# Reshaping a nanobody against an aromatic ring hydroxylase

Our target is an aromatic ring hydroxylase, or possibly one domain of it: MITTKEDLIPLFKQVEDPELHIDVWTLGLIYEYDIDQEKNVKVKMTFTTPFCPYGPELVDRIKDKIADAGGKTLDIEVTFDPPWQPSEELREMMGM

Our starting nanobody, numbered sequentially along its chain, as is the target: EVQLAESGGGLVEPGGSLRLSCAASGRVTSGTILGWGRQAPGKQRELVATIWYNGLSAYVDSVKGRFTISRDNAKNTVYLQMNSLKPEDTAVYYCNAVTFYDGPVEGDSWGQGTQVTVSS

Every structure and outcome here is a computer prediction, and none has been measured.

## Round 1: Tyr53Pro/Phe100Tyr

We begin with two changes. The binder's Tyr53, in CDR2, has no lasting contact with the target, while its Phe100, in CDR3, rests against the target's Phe51 and Pro53. For predicted binding, Tyr53Pro/Phe100Tyr is beneficial, so this design becomes the parent, our best so far and the base for further changes.

The new proline also stays clear of the target. Tyr100 still meets the target's Pro53 and hydrogen-bonds to the Phe51 backbone, and the binder's Trp52 now reaches Phe51. The added hydroxyl is a tempting explanation, but we cannot separate the two changes.

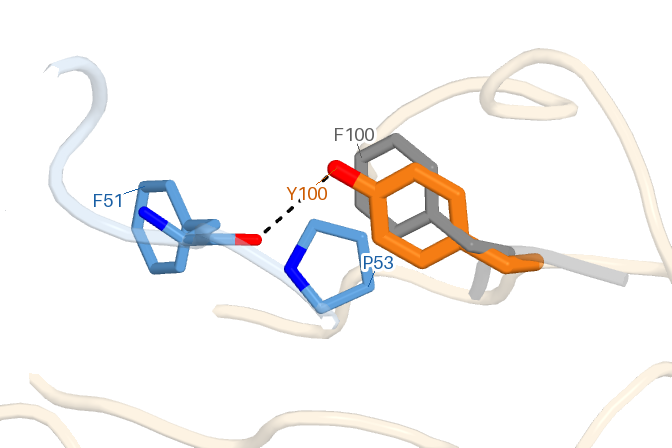
Phe100Tyr beside the target's Phe51 and Pro53, with the old side chain gray, the new one orange and target residues blue. The close-ups each come from a single predicted structure, whose polar contacts are dashed; some don't hold up in repeat predictions, and the text doesn't count them.

## Round 2: Thr50Tyr

Thr50, in the binder's CDR2, sits against the target's Phe51 and Phe80. Thr50Tyr leaves the nanobody a weaker binder in the prediction, and we keep the parent.

Tyrosine touches both rings too, but the binder's Val60 loses Phe80 and its Asn96 loses Phe51. The larger side chain probably pushes its neighbors away from the target.

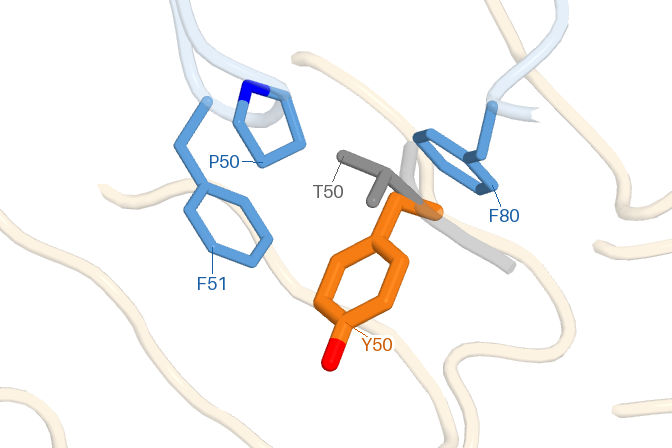
Thr50Tyr with the target's Pro50, Phe51 and Phe80.

## Round 3: Ala58Tyr

Further along CDR2, the methyl group of Ala58 nestles against the target's Val78 and Phe80. Applied to the parent, Ala58Tyr strongly disfavors predicted binding, so alanine stays.

The model no longer settles on a reliable complex, which leaves us no new contacts to read. My inference is that the chains lie too close here to admit a ring.

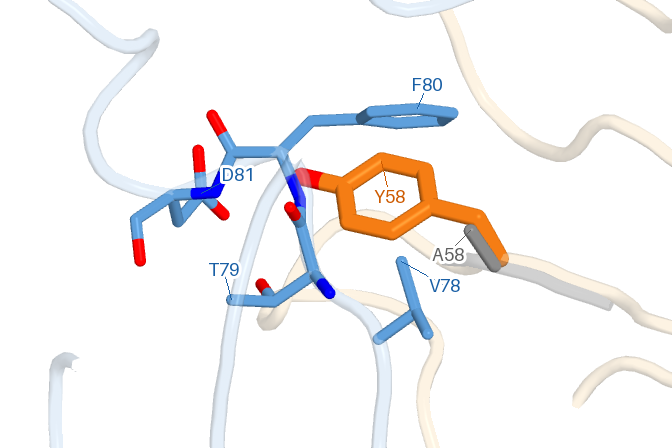
Ala58Tyr laid onto the parent's pose, with the target's Val78, Thr79, Phe80 and Asp81.

## Round 4: Ile33Leu

Now to CDR1, where Ile33 leans on the target's Phe51. The computed effect of Ile33Leu is reduced engagement relative to the parent, and we leave it behind.

Leucine still reaches Phe51, but the binder's Trp52 loses touch with that ring. These side chains are isomers, so shape is the likely issue: moving the branch point may disturb how the neighbors fit together.

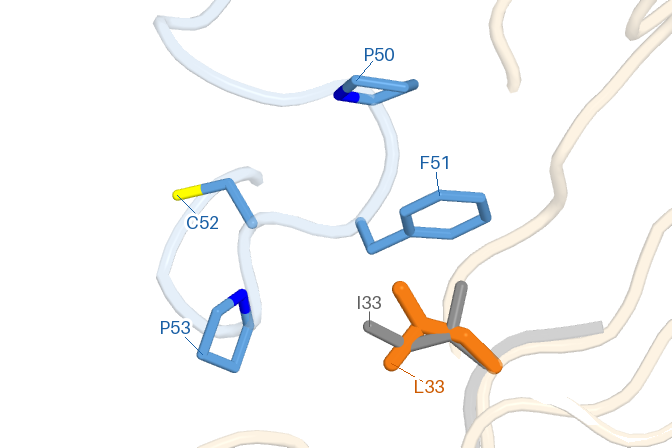
Ile33Leu with the target's Pro50, Phe51, Cys52 and Pro53.

## Round 5: Asn54Asp/Ser57Leu

Both changes fall in CDR2, where Asn54 lies against the target's Pro56 and Ser57 only grazes its Val78. Introducing Asn54Asp/Ser57Leu sharply lowers predicted affinity, and the parent stands.

No dependable pose emerges. A charge beside a nonpolar proline could be costly, or leucine could unsettle the loop, and this pair cannot tell us which.

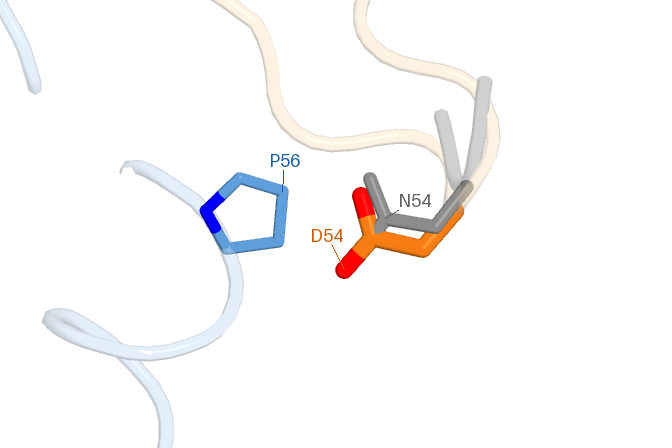
Asn54Asp with the target's Pro56.

## Round 6: Ala58Val/Tyr100Ser

The binder's Ala58 touches the target's Val78 and Phe80, while its Tyr100 meets Pro53 and bonds to the Phe51 backbone. With Ala58Val/Tyr100Ser included, we expect the binder to fall far short of the parent, so neither change is kept.

The placement of the binder becomes uncertain. Valine may crowd a tight spot, and serine is probably too short to do tyrosine's work; either could account for the loss.

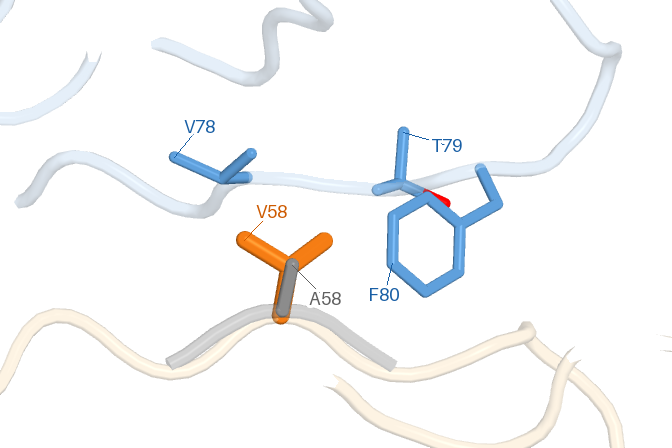
Ala58Val laid onto the parent's pose, with the target's Val78, Thr79 and Phe80.

## Round 7: Ile33Phe/Thr50Leu

The binder's Ile33 and Thr50 both touch the target's Phe51, and Thr50 also touches Phe80. For predicted binding, Ile33Phe/Thr50Leu is highly detrimental, and we discard it.

There is no trustworthy complex to inspect. Both replacements are hydrophobic, like this patch, but both add bulk, and together they may overfill the space around Phe51. Their separate effects remain unknown.

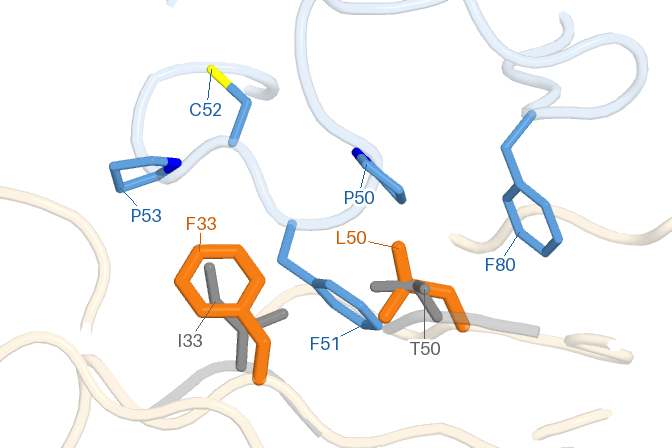
Ile33Phe/Thr50Leu with the target's Pro50, Phe51, Cys52, Pro53 and Phe80.

## Round 8: Leu56Thr

Leu56, in CDR2, fits against a nonpolar patch formed by the target's Phe47, Pro56 and Val59. Leu56Thr leaves us with a much weaker predicted binder, so leucine remains.

The model cannot place this variant with confidence. Threonine is shorter and more polar, and presumably cannot cover the patch as leucine does.

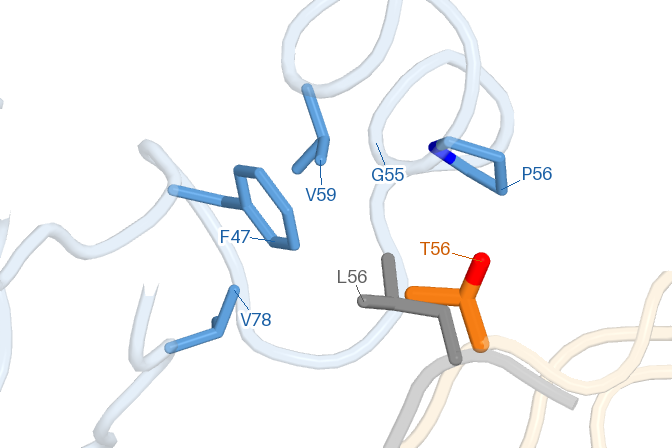
Leu56Thr with the target's Phe47, Gly55, Pro56, Val59 and Val78.

## Round 9: Tyr59Arg

The binder's Tyr59, in CDR2, holds the target through a backbone-to-backbone hydrogen bond with Phe80. Applied to the parent, Tyr59Arg favors predicted binding, and we have a new parent.

That backbone bond survives. Arg59 also lies along the target's Glu77, forms a salt bridge with it, and hydrogen-bonds to Thr79 through both side chain and backbone. The binder's Trp52 gives up Phe51, but a long, positive side chain beside an acidic strand seems to more than compensate.

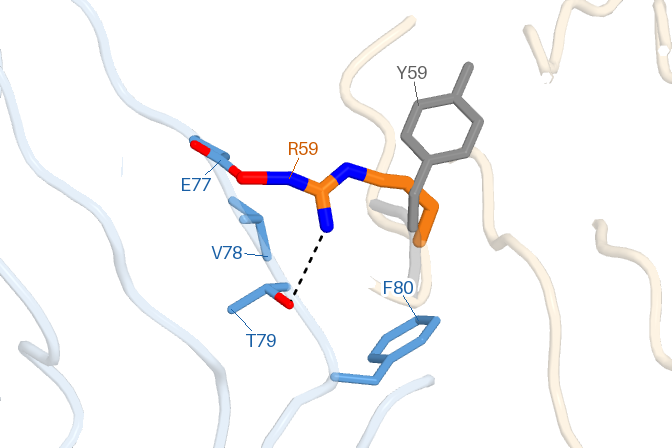
Tyr59Arg with the target's Glu77, Val78, Thr79 and Phe80.

## Round 10: Ala58Asp

Next door is the binder's Ala58, against the target's Val78 and Phe80. The modelled effect of Ala58Asp on engagement is a steep reduction, and the parent is unchanged.

We get no convincing pose. Aspartate is larger than alanine and would bury a charge against nonpolar residues, so crowding and lost hydration may both contribute.

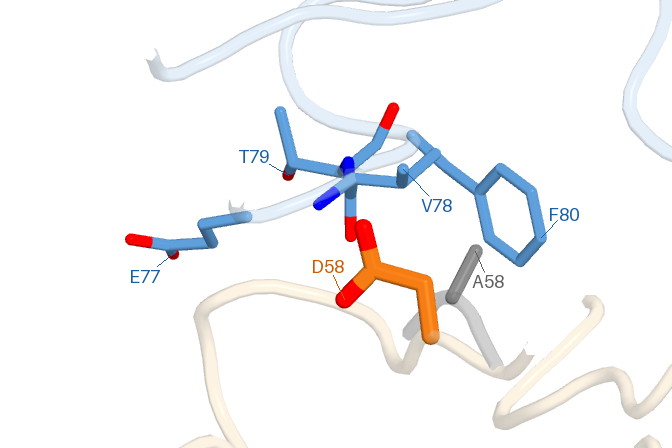
Ala58Asp laid onto the parent's pose, with the target's Glu77, Val78, Thr79 and Phe80.

## Round 11: Pro104Arg

Pro104, in the binder's CDR3, makes no consistent contact with the target. Introducing Pro104Arg keeps predicted affinity about where it was, so we stay with the parent.

Arginine finds no stable partner either. Elsewhere, the binder's Tyr100 settles against Phe51 and its Leu56 loses a contact with the target's Gly55. Position 104 probably lies too far out to matter much.

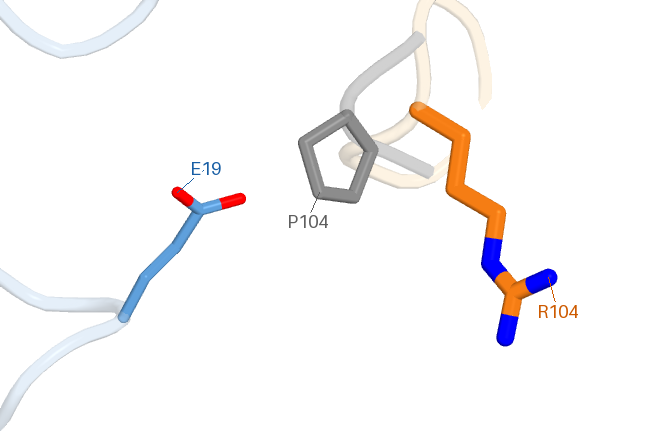
Pro104Arg with the target's Glu19.

## Round 12: Val98Leu

Val98, also in CDR3, is another binder residue touching the target's Phe51. With Val98Leu in place, the binder is expected to underperform the parent, and valine stays.

Leucine keeps that contact, and the binder's Trp52 regains Phe51. However, Trp52 loses the target's Pro50, Leu56 loses Gly55, and Tyr100 loses its hydrogen bond to the Phe51 backbone. One extra carbon appears enough to shift the surrounding fit.

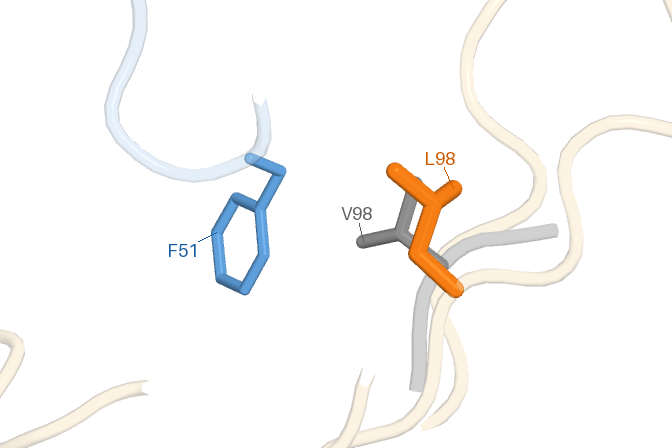
Val98Leu with the target's Phe51.

## Round 13: Arg59Glu

The binder's Arg59 pairs with the target's Glu77 and hydrogen-bonds to Thr79 and the Phe80 backbone. For predicted binding, Arg59Glu is severely detrimental, so we retain arginine.

Glutamate holds no lasting contact, even through its backbone. The binder's Val60 also loses Phe80 and Asp81, and its Leu56 loses Gly55. Repulsion from Glu77 likely pries this edge away, which supports reading arginine's advantage as partly electrostatic.

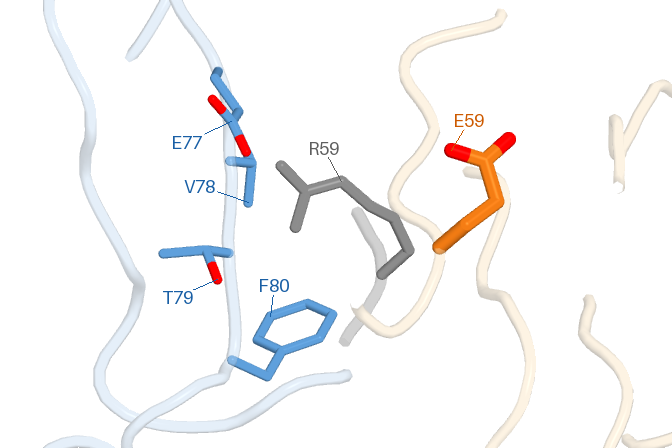
Arg59Glu with the target's Glu77, Val78, Thr79 and Phe80.

## Round 14: Asn96Val

At the base of CDR3, the polar Asn96 sits against the target's Phe51. Asn96Val leaves the nanobody a stronger predicted binder, and this becomes the parent.

Valine touches the same ring, and the binder's Leu56 loses Gly55, so the contacts alone do not explain the gain. Plausibly, a nonpolar side chain of similar size is easier to bury beside phenylalanine than an amide.

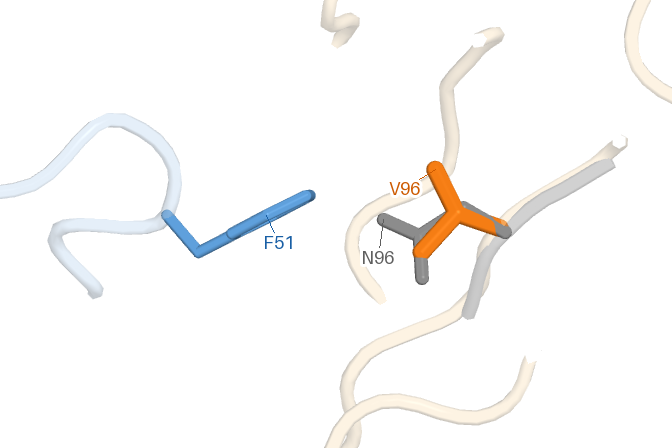
Asn96Val with the target's Phe51.

## Round 15: Leu56Arg

We return to the binder's Leu56, which covers the target's Phe47, Pro56 and Val59. Applied to the parent, Leu56Arg heavily disfavors computed binding, and we set it aside.

The model finds no secure arrangement. Arginine has the length that threonine lacks, but brings a charge. Taken together, the two variants suggest that this patch needs a side chain both nonpolar and large enough to cover it.

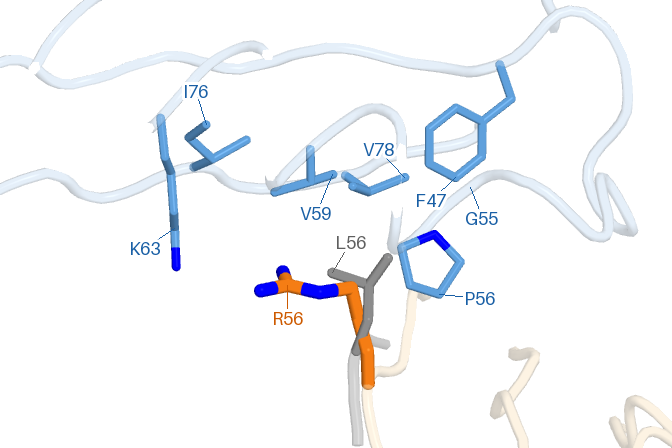
Leu56Arg with the target's Phe47, Gly55, Pro56, Val59, Lys63, Ile76 and Val78.

## Round 16: Ile33Thr

In CDR1, Ile33 still rests on the target's Phe51. The predicted effect of Ile33Thr is far weaker engagement than the parent's, so isoleucine stays.

We have no reliable structure to examine. Threonine keeps the branch point, but is smaller and polar. Recalling the leucine variant, I infer that this position needs both isoleucine's shape and its hydrophobic surface.

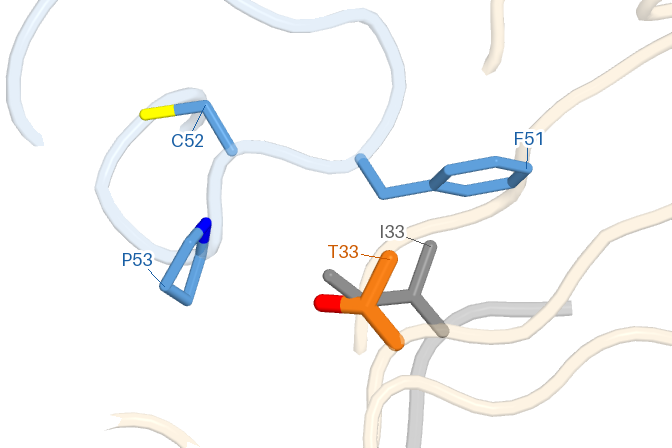
Ile33Thr with the target's Phe51, Cys52 and Pro53.

## Round 17: Ser57Val/Asp108Glu

The binder's Ser57 just brushes the target's Val78, and its Asp108, in CDR3, has no persistent contact. Introducing Ser57Val/Asp108Glu leaves predicted affinity essentially unchanged, and we keep the parent.

Val57 merely skims Val78, as Glu108 does Phe51. The binder's Leu56 regains Gly55, its Trp52 loses Pro50, and its Arg59 loses some contact with Glu77 and Thr79 while keeping the salt bridge. Both changed positions seem peripheral, though their effects could cancel.

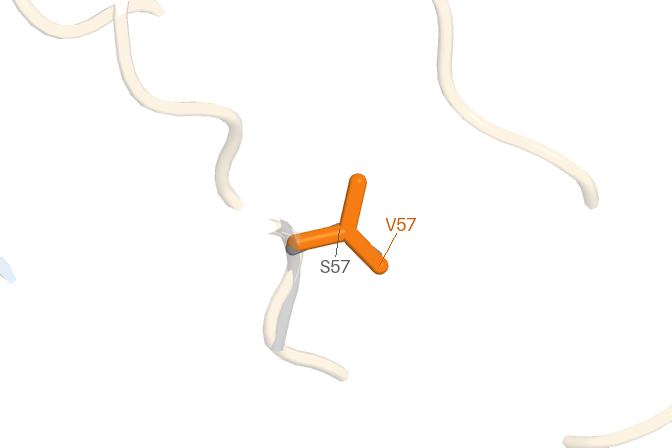
Ser57Val, with no target residue close enough to be drawn.

## Round 18: Ala58His/Arg59Lys

The binder's Ala58 meets the target's Val78 and Phe80, while its Arg59 engages Glu77, Thr79 and Phe80. As long as Ala58His/Arg59Lys is included, the binder is predicted to trail the parent badly, so we drop the pair.

No credible pose results. Lysine preserves the positive charge, whereas every variant that enlarges Ala58 has fared very poorly. That makes histidine my suspect, although lysine is never tested alone.

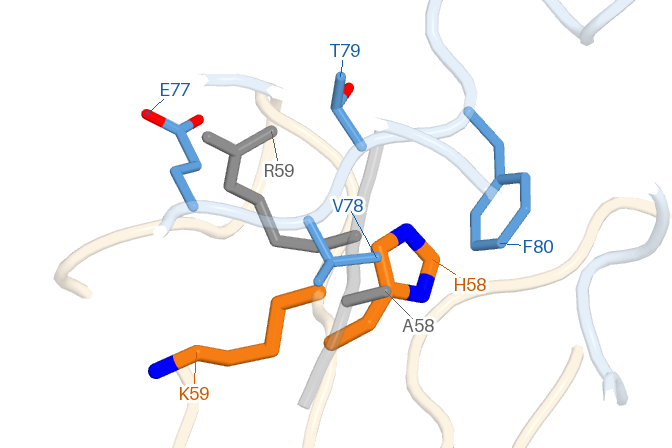
Ala58His/Arg59Lys with the target's Glu77, Val78, Thr79 and Phe80.

## The resulting design: Tyr53Pro/Tyr59Arg/Asn96Val/Phe100Tyr

Our best design comes from round 14. It has a confidently modelled interface and is predicted to bind far better than the starting nanobody.

Here is its sequence: EVQLAESGGGLVEPGGSLRLSCAASGRVTSGTILGWGRQAPGKQRELVATIWPNGLSARVDSVKGRFTISRDNAKNTVYLQMNSLKPEDTAVYYCVAVTYYDGPVEGDSWGQGTQVTVSS

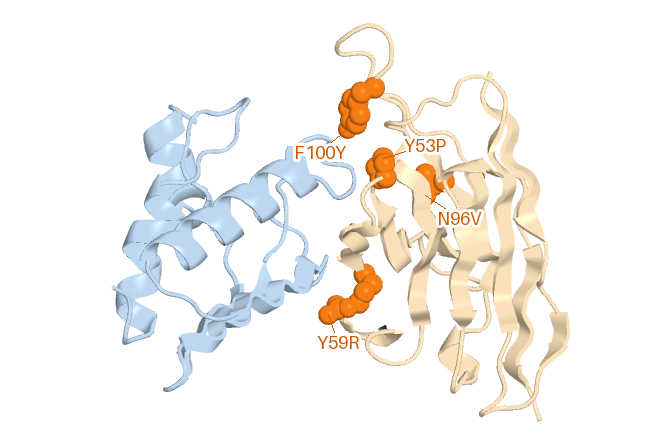
The whole final complex, with the target pale blue, the binder pale orange and the side chains that differ from the start as orange spheres.

## What this target wants

Around the target's Phe51, the predictions favor closely fitted, mostly nonpolar side chains: the binder's Ile33, Thr50, Val96 and Val98, alongside framework Leu47. Trading an amide for valine helps here, while added bulk, altered branching or a polar residue at 33 hurts. The favored designs also have Tyr100 bonding to the Phe51 backbone, though its benefit is seen only together with Tyr53Pro.

At the target's Phe47, Pro56 and Val59, they favor keeping the binder's Leu56 and avoiding short polar or charged replacements. The binder's Trp52 adjoins this patch and bonds to the Cys52 backbone, but is never varied. Against the target's Val78 and Phe80, position 58 appears to have room only for something as small as alanine.

Along the strand bearing the target's Glu77 and Thr79, the predictions favor arginine at 59 and strongly disfavor glutamate. The binder's Lys64 also pairs with Glu77, and its Asp61 with the target's Lys44, though neither is tested. The changes tried at peripheral positions 104 and 108 bring no gain. Overall, the predictions favor a snug hydrophobic center, a small residue at 58, and positive charge at the acidic edge.